Our target is the phage gp6-like head-tail connector protein from Dyadobacter, or possibly one domain of it: MNTYPVLKTKYTSSPVTVEQAKNWLRLDIPDFTEDDSKIQDLINAAVSYVEKECNLSLGVSTYEWYTDCLPCKFADTCNVTSIFSIEQEIDDDFVSIADTEYKRIPTSETTSRIRWKSSFKATGSFFRTTFTAGYDEGKIPHRLLQAVRALIAEWYDDPGDYVREKKTMADRLLQPYVIAYAG

And here is our starting minibinder, 66 residues long: SATENKLYTMVSQLQNLEEAKDGVLVTADGKKYTAEEIRQFIEENKDEYPLEAKKLKEVLERALNQ

The two are predicted to dock like this:
Amino acid sequence: MNTYPVLKTKYTSSPVTVEQAKNWLRLDIPDFTEDDSKIQDLINAAVSYVEKECNLSLGVSTYEWYTDCLPCKFADTCNVTSIFSIEQEIDDDFVSIADTEYKRIPTSETTSRIRWKSSFKATGSFFRTTFTAGYDEGKIPHRLLQAVRALIAEWYDDPGDYVREKKTMADRLLQPYVIAYAG
Amino acid sequence: SATENKLYTMVSQLQNLEEAKDGVLVTADGKKYTAEEIRQFIEENKDEYPLEAKKLKEVLERALNQ
Repeated sequence: MNTYPVLKTKYTSSPVTVEQAKNWLRLDIPDFTEDDSKIQDLINAAVSYVEKECNLSLGVSTYEWYTDCLPCKFADTCNVTSIFSIEQEIDDDFVSIADTEYKRIPTSETTSRIRWKSSFKATGSFFRTTFTAGYDEGKIPHRLLQAVRALIAEWYDDPGDYVREKKTMADRLLQPYVIAYAG
Repeated sequence: SATENKLYTMVSQLQNLEEAKDGVLVTADGKKYTAEEIRQFIEENKDEYPLEAKKLKEVLERALNQ
């Protein structure tokens, strides 16, 4: 069974604050708050766009991933930071595998794989992996933040429906993080 | 929830420690915790988030025994 990770718990702190975005837009005027709601909407849209285009999470979020074999590679979720648990299904119940049987191995800035002890033998044939992915506050790569900044500026001047018809600076900034999937 | 997210984030941070010495834990991202801070957070949340708190306790104890 091919499945994709499912969001369990999303980050709650915005990766970009309204104050930061106002500064970027040159709207950091004392007592000017009339556009704060609109600016928060732009932040949310820009963050969502970047996360979808790059298949990553800008804040630390938790995911569940179901597989019909031992998991070994996080192909569909970038910037994995930890494995909370891996469980195998035994008699219709998920039972935790001791976390001494596996280890997360970072394979690049944004990718990881799971290395299993050679002695480990799975009892079940269906697995649930709970893992985190994203960047801690203050640790978001500048290139990603600049892409968010560029999108906010673009859409503040021309809000439309946030549809993008041609490449801009934001797309060039995102290019190193975009992964082509052979689907 | 914000509390649930913080529990998972702390587990992640403690699994990626740079240093653990004299009750101070330094994450790879440069954040510093004391073991007492983490124990307090575990105690505050163990009734509502028992599985997450248990995991955090296990990871903390492993980090302190390095």

The site is made of strands and loops. The binder's first helix lies across it, with Glu4 pairing with target Lys8, Asn5 reaching the backbone of target Val60, and Tyr8 resting on target Lys8, Thr62 and Phe84. From the third helix, Lys55 and Arg62 form salt bridges with target Asp99.

Every structure and outcome here is a computed prediction, and none comes from an experiment. We compare each design with its parent, the best design so far. Substitutions are always in the binder.

We begin with Ser1 to Asn and Tyr8 to His. Think of this pair as a downgrade to predicted binding. In the parent, Ser1 only grazes target Thr9, while Tyr8 lies against the target's strands. Histidine is smaller and more polar, so it may cover that surface less well. But the variant cannot be placed reliably, and we cannot separate the two substitutions.

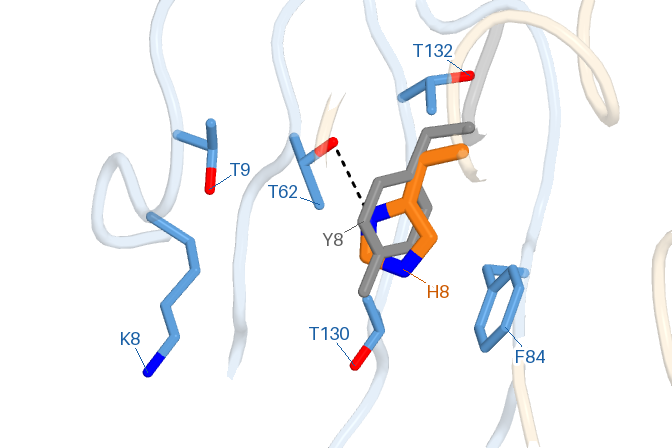
Binder Tyr8 to His near target Lys8, Thr62 and Phe84, with the old side chain in gray, the new one in orange and the target's residues in blue. Throughout, dashed lines are the polar contacts of just the one model drawn; the text goes by what most predictions agree on, which may be fewer bonds.

In the event of Asn5 to Val with Tyr8 to Lys, predicted affinity falls sharply. No dependable pose emerges, so we reason from the parent. Valine cannot make Asn5's hydrogen bond to the target backbone, and lysine replaces an aromatic ring with a positive charge near target Lys8. Either could hurt.

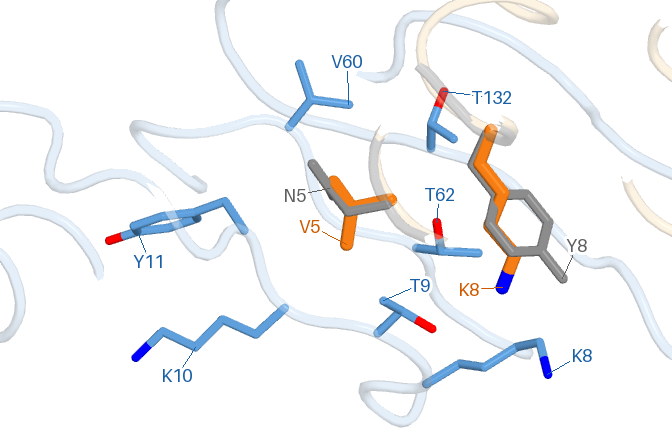
Binder Asn5 to Val and Tyr8 to Lys, laid onto the parent's pose, near target Lys8, Val60 and Thr62.

Modelling Ser1 to Leu suggests poorer binding. Leucine, like serine, hardly reaches target Thr9, so the extra hydrophobic bulk buys little. Meanwhile binder Glu4 loses its hydrogen bond and its packing with that threonine, which hints that the start of the helix has been disturbed.

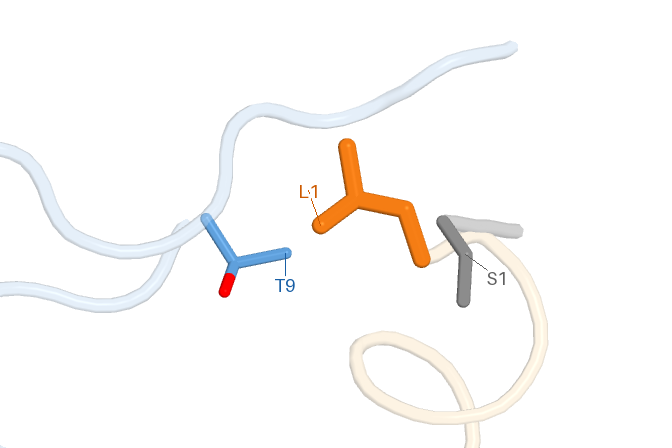
Binder Ser1 to Leu beside target Thr9.

Against the parent, the Glu52 to Leu design roughly ties on predicted affinity. Both side chains lean on target Phe84 from the third helix, so the charge seems dispensable. Elsewhere, binder Gln15 gains a hydrogen bond to target Ser82 and the first helix adds some packing, but binder Glu4 loses its salt bridge and hydrogen bond. These shifts may cancel, and in a tie the parent stays.

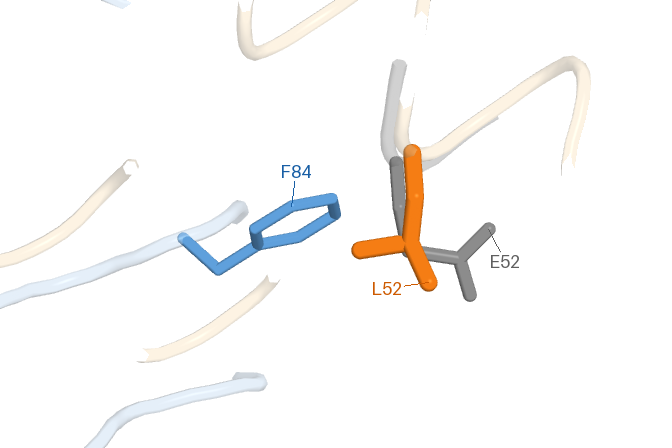
Binder Glu52 to Leu beside target Phe84.

With Glu4 to Tyr and Leu51 to Met, the binder is expected to hold the target far less firmly. Its placement becomes uncertain. In the parent, Leu51 only brushes target Phe84, whereas Glu4 engages target Lys8 and Thr9. A bulky, neutral tyrosine cannot keep the salt bridge, making it the likelier culprit, though the methionine may contribute.

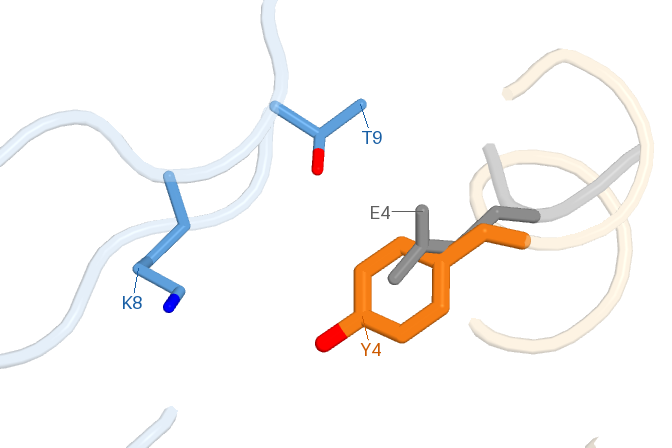
Binder Glu4 to Tyr near target Lys8 and Thr9.

Think of Asn5 to Trp with Tyr8 to Gln as a large downgrade to computed binding. There is no trustworthy pose to inspect. Tryptophan may be too big for the spot where asparagine meets the target backbone, and glutamine has no flat aromatic face to offer target Phe84.

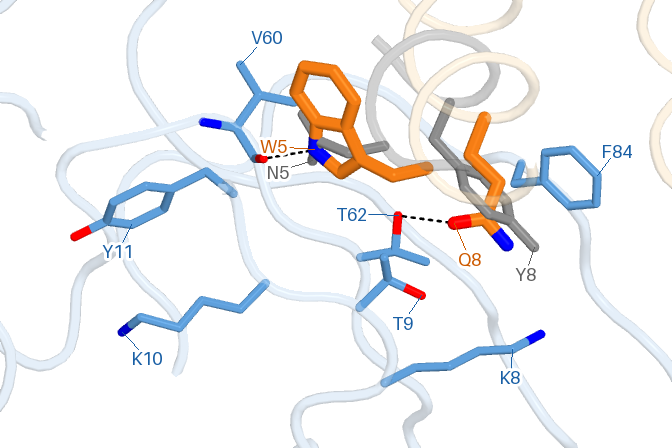
Binder Asn5 to Trp and Tyr8 to Gln near target Val60, Thr62 and Phe84.

In the event of Asn16 to Arg with Glu52 to Arg, predicted affinity stays about where it is. Binder position 16 trades hydrogen bonds with target Arg104 and the Thr81 backbone for packing on Thr81 and a salt bridge to target Asp136. Binder Lys31 also pairs with target Glu137. However, Arg52, while still on target Phe84, brings a positive charge close to target Lys8. The new salt bridges apparently do no more than cover the costs, and neither substitution is kept.

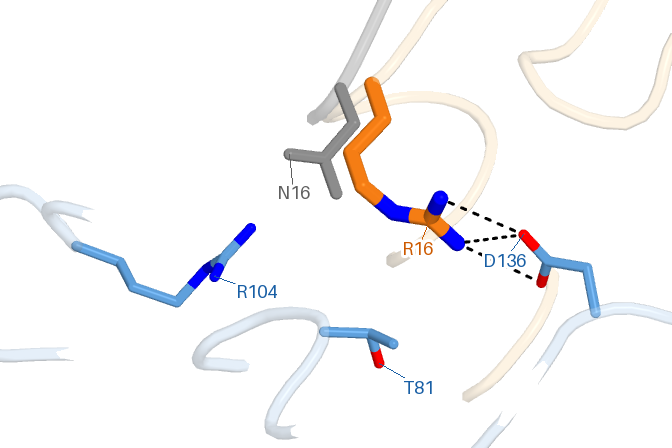
Binder Asn16 to Arg near target Thr81, Arg104 and Asp136.

Modelling Asn5 to Gln suggests better binding. Glutamine carries the same amide on a chain one methylene longer. It keeps the hydrogen bond to the backbone of target Val60, adds others to target Thr9 and to both the side chain and backbone of Thr62, and lies against target Thr9, Lys10 and Ser61. Binder Tyr8 also picks up target Thr130, although Glu4 gives up its hydrogen bond to target Thr9. The extra reach plausibly lets the amide satisfy polar groups that asparagine falls short of. This design becomes the parent.

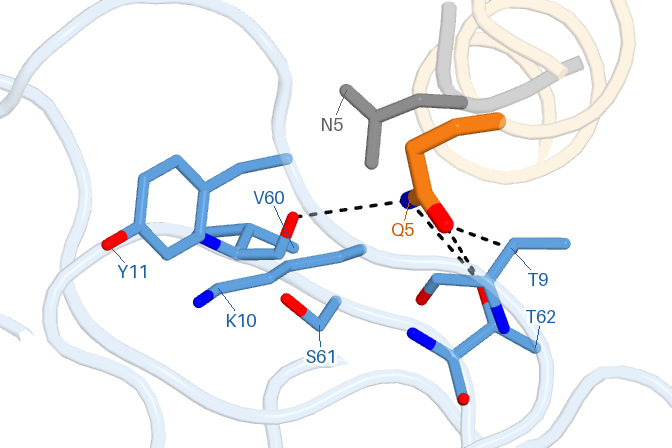
Binder Asn5 to Gln among target Thr9, Lys10, Val60, Ser61 and Thr62.

Against this parent, the design with Val11 to Ala and Ser12 to Gly comes out about level on predicted affinity. Alanine still touches target Phe84, while glycine loses serine's hydrogen bond to target Thr81. Binder Gln15 gains one to the backbone of target Ile83, perhaps in compensation. Smaller side chains seem tolerable here, but they are not carried forward.

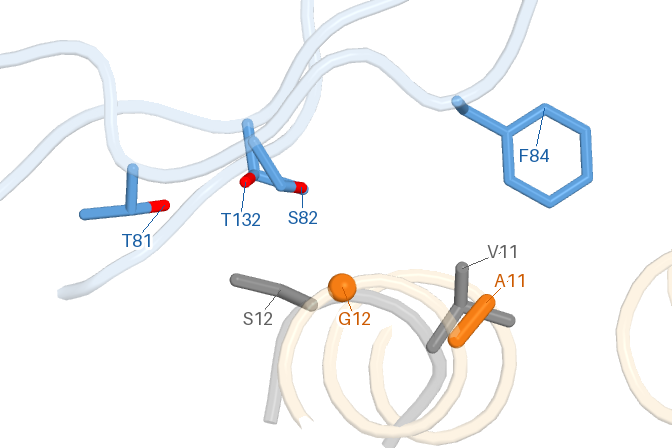
Binder Val11 to Ala and Ser12 to Gly near target Thr81, Ser82 and Phe84.

With Glu4 to Asp and Glu52 to Lys, the modelled grip on the target is far weaker. The binder has no reliable placement. Aspartate may be too short to rest on target Thr9 as glutamate does, and lysine could repel target Lys8. Since earlier designs tolerate leucine and arginine at binder position 52, suspicion falls more on position 4.

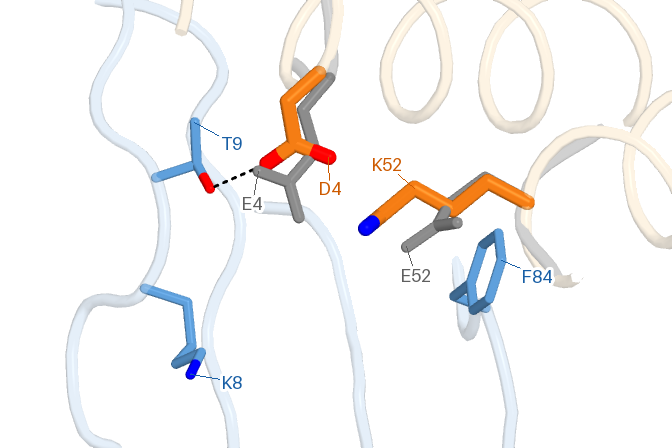
Binder Glu4 to Asp and Glu52 to Lys near target Lys8, Thr9 and Phe84.

Think of Glu4 to Gln with Val11 to Ile as a severe downgrade to expected binding. Both look conservative, yet the pose is left in doubt. Glutamine keeps the length but removes the negative charge near target Lys8, and isoleucine may crowd target Phe84 where valine fits. We cannot tell which matters more.

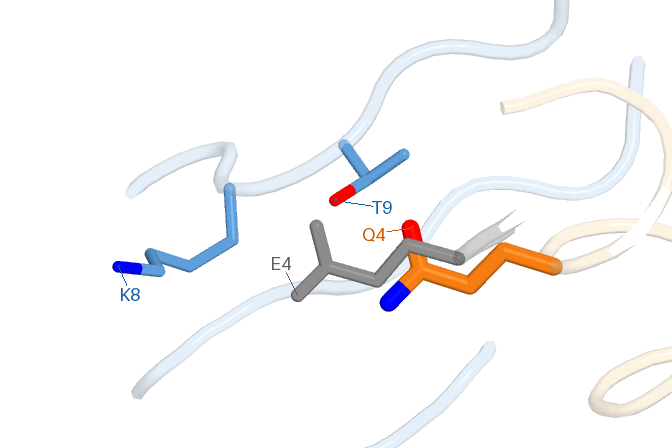
Binder Glu4 to Gln near target Lys8 and Thr9.

In the event of Lys55 to Ala, affinity is predicted to drop steeply. Here a single substitution is responsible. In the parent, Lys55 lies along target Phe84, hydrogen bonds to its backbone and forms a salt bridge with target Asp99. That job seems to suit a long hydrocarbon stem with a charged tip. Alanine has neither, and no convincing pose remains.

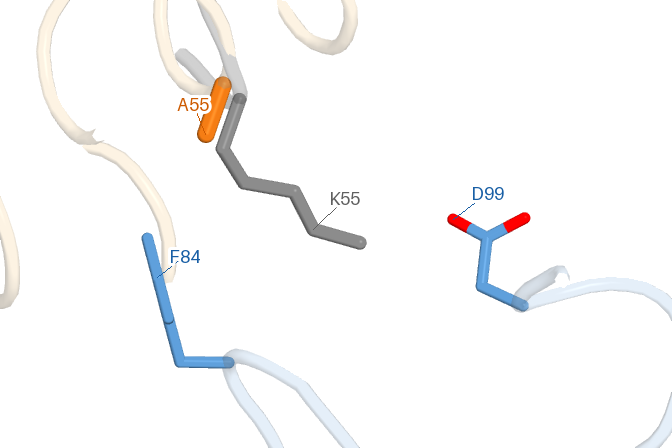
Binder Lys55 to Ala near target Phe84 and Asp99.

Modelling Tyr8 to Val with Ser12 to Thr suggests much poorer binding. In this parent, Tyr8 hydrogen bonds to target Lys8 and spreads over target Thr62, Phe84 and Thr130, a patch valine is probably too short to span. Threonine keeps a hydroxyl for target Thr81, but both new residues are beta-branched, which helices tend to dislike. Without a settled pose, these remain inferences.

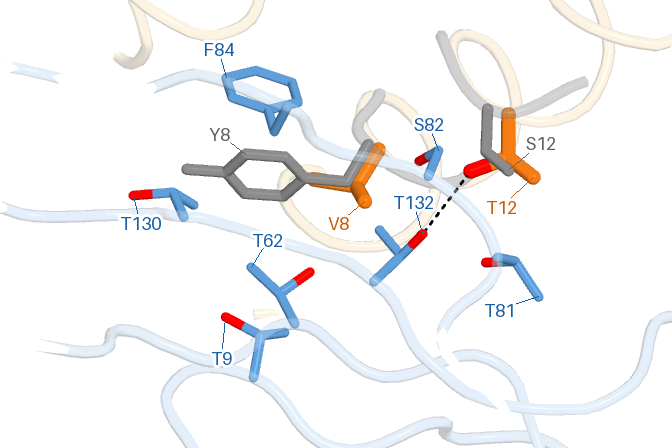
Binder Tyr8 to Val and Ser12 to Thr near target Thr62, Thr81, Phe84 and Thr130.

Against the parent, the design with Glu48 to Lys and Leu51 to Glu wins on predicted affinity. The contacts do not explain why. Binder position 48, in the second helix, makes no lasting contact with the target, and position 51 only skims target Phe84 before and after. The new charges might stabilize the binder itself, but that is a guess. Both substitutions pass into the parent, joining Gln5.

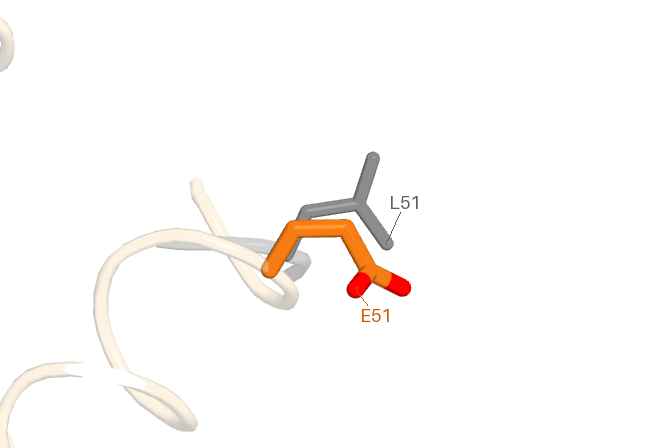
Binder Leu51 to Glu, with no target residue close enough to draw.

With Gln5 to Glu and Tyr8 to Leu, the binder is predicted to hold on far less firmly. Its position on the target is unclear, but the chemistry is suggestive. A glutamate side chain cannot donate hydrogen bonds to backbone carbonyls as glutamine's amide can. Leucine is hydrophobic, but lacks the ring and hydroxyl that tyrosine presents to the target.

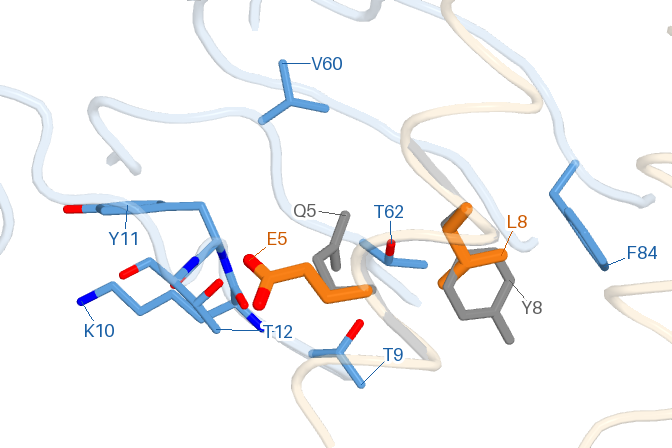
Binder Gln5 to Glu and Tyr8 to Leu, laid onto the parent's pose, near target Thr9, Val60, Thr62 and Phe84.

Think of Lys6 to Glu with Asp29 to Gly as an upgrade to predicted binding. In the parent, Asp29 sits in a loop against target Asp136, negative beside negative. Glycine removes that charge, and binder Gln13 now hydrogen bonds to Asp136 and rests against it. Relief of repulsion is the natural reading, though Glu6 could contribute even without a steady target contact before or after. Both substitutions are kept.

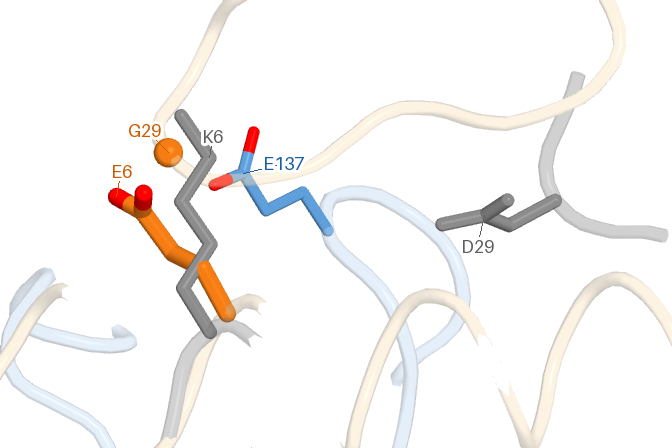
Binder Asp29 to Gly and Lys6 to Glu, with the old binder laid onto the new pose and target Glu137 drawn.

That gives us the best design overall, carrying Asn5 to Gln, Lys6 to Glu, Asp29 to Gly, Glu48 to Lys and Leu51 to Glu. It is predicted to bind far better than the starting design, and its interface is modelled with confidence.

Here is its sequence: SATEQELYTMVSQLQNLEEAKDGVLVTAGGKKYTAEEIRQFIEENKDKYPEEAKKLKEVLERALNQ

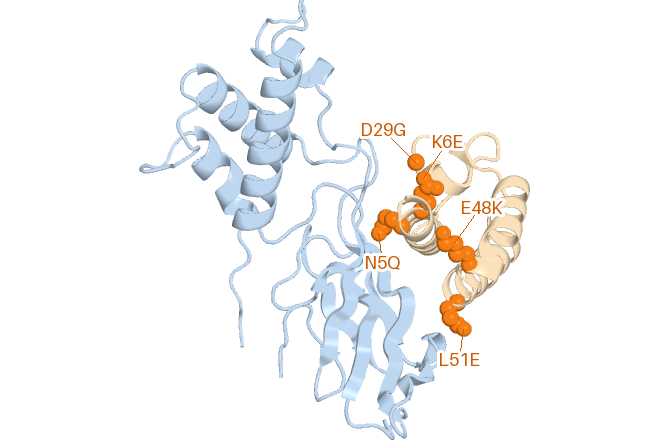
The final complex, with the target in pale blue, the binder in pale orange and the side chains that differ from the start as orange spheres.

So what does this target want from a binder? Most clearly, the predictions favor glutamine at position 5, reaching the target's threonines and exposed backbone, and lysine at 55, spanning target Phe84 and Asp99. They also favor keeping the aromatic Tyr8 on the strand surface and the long, acidic Glu4 beside target Lys8 and Thr9. Every design replacing either fares worse, although each carries a second substitution. Binder Arg62 also pairs with target Asp99, but is never varied.

There appears to be more freedom at binder positions 16 and 52, and room to shrink 11 and 12. The predictions argue against leucine at position 1 and, more tentatively, against added bulk at 11 and 12 or an acid at 29, where target Asp136 seems better served by a neutral hydrogen bond donor such as binder Gln13.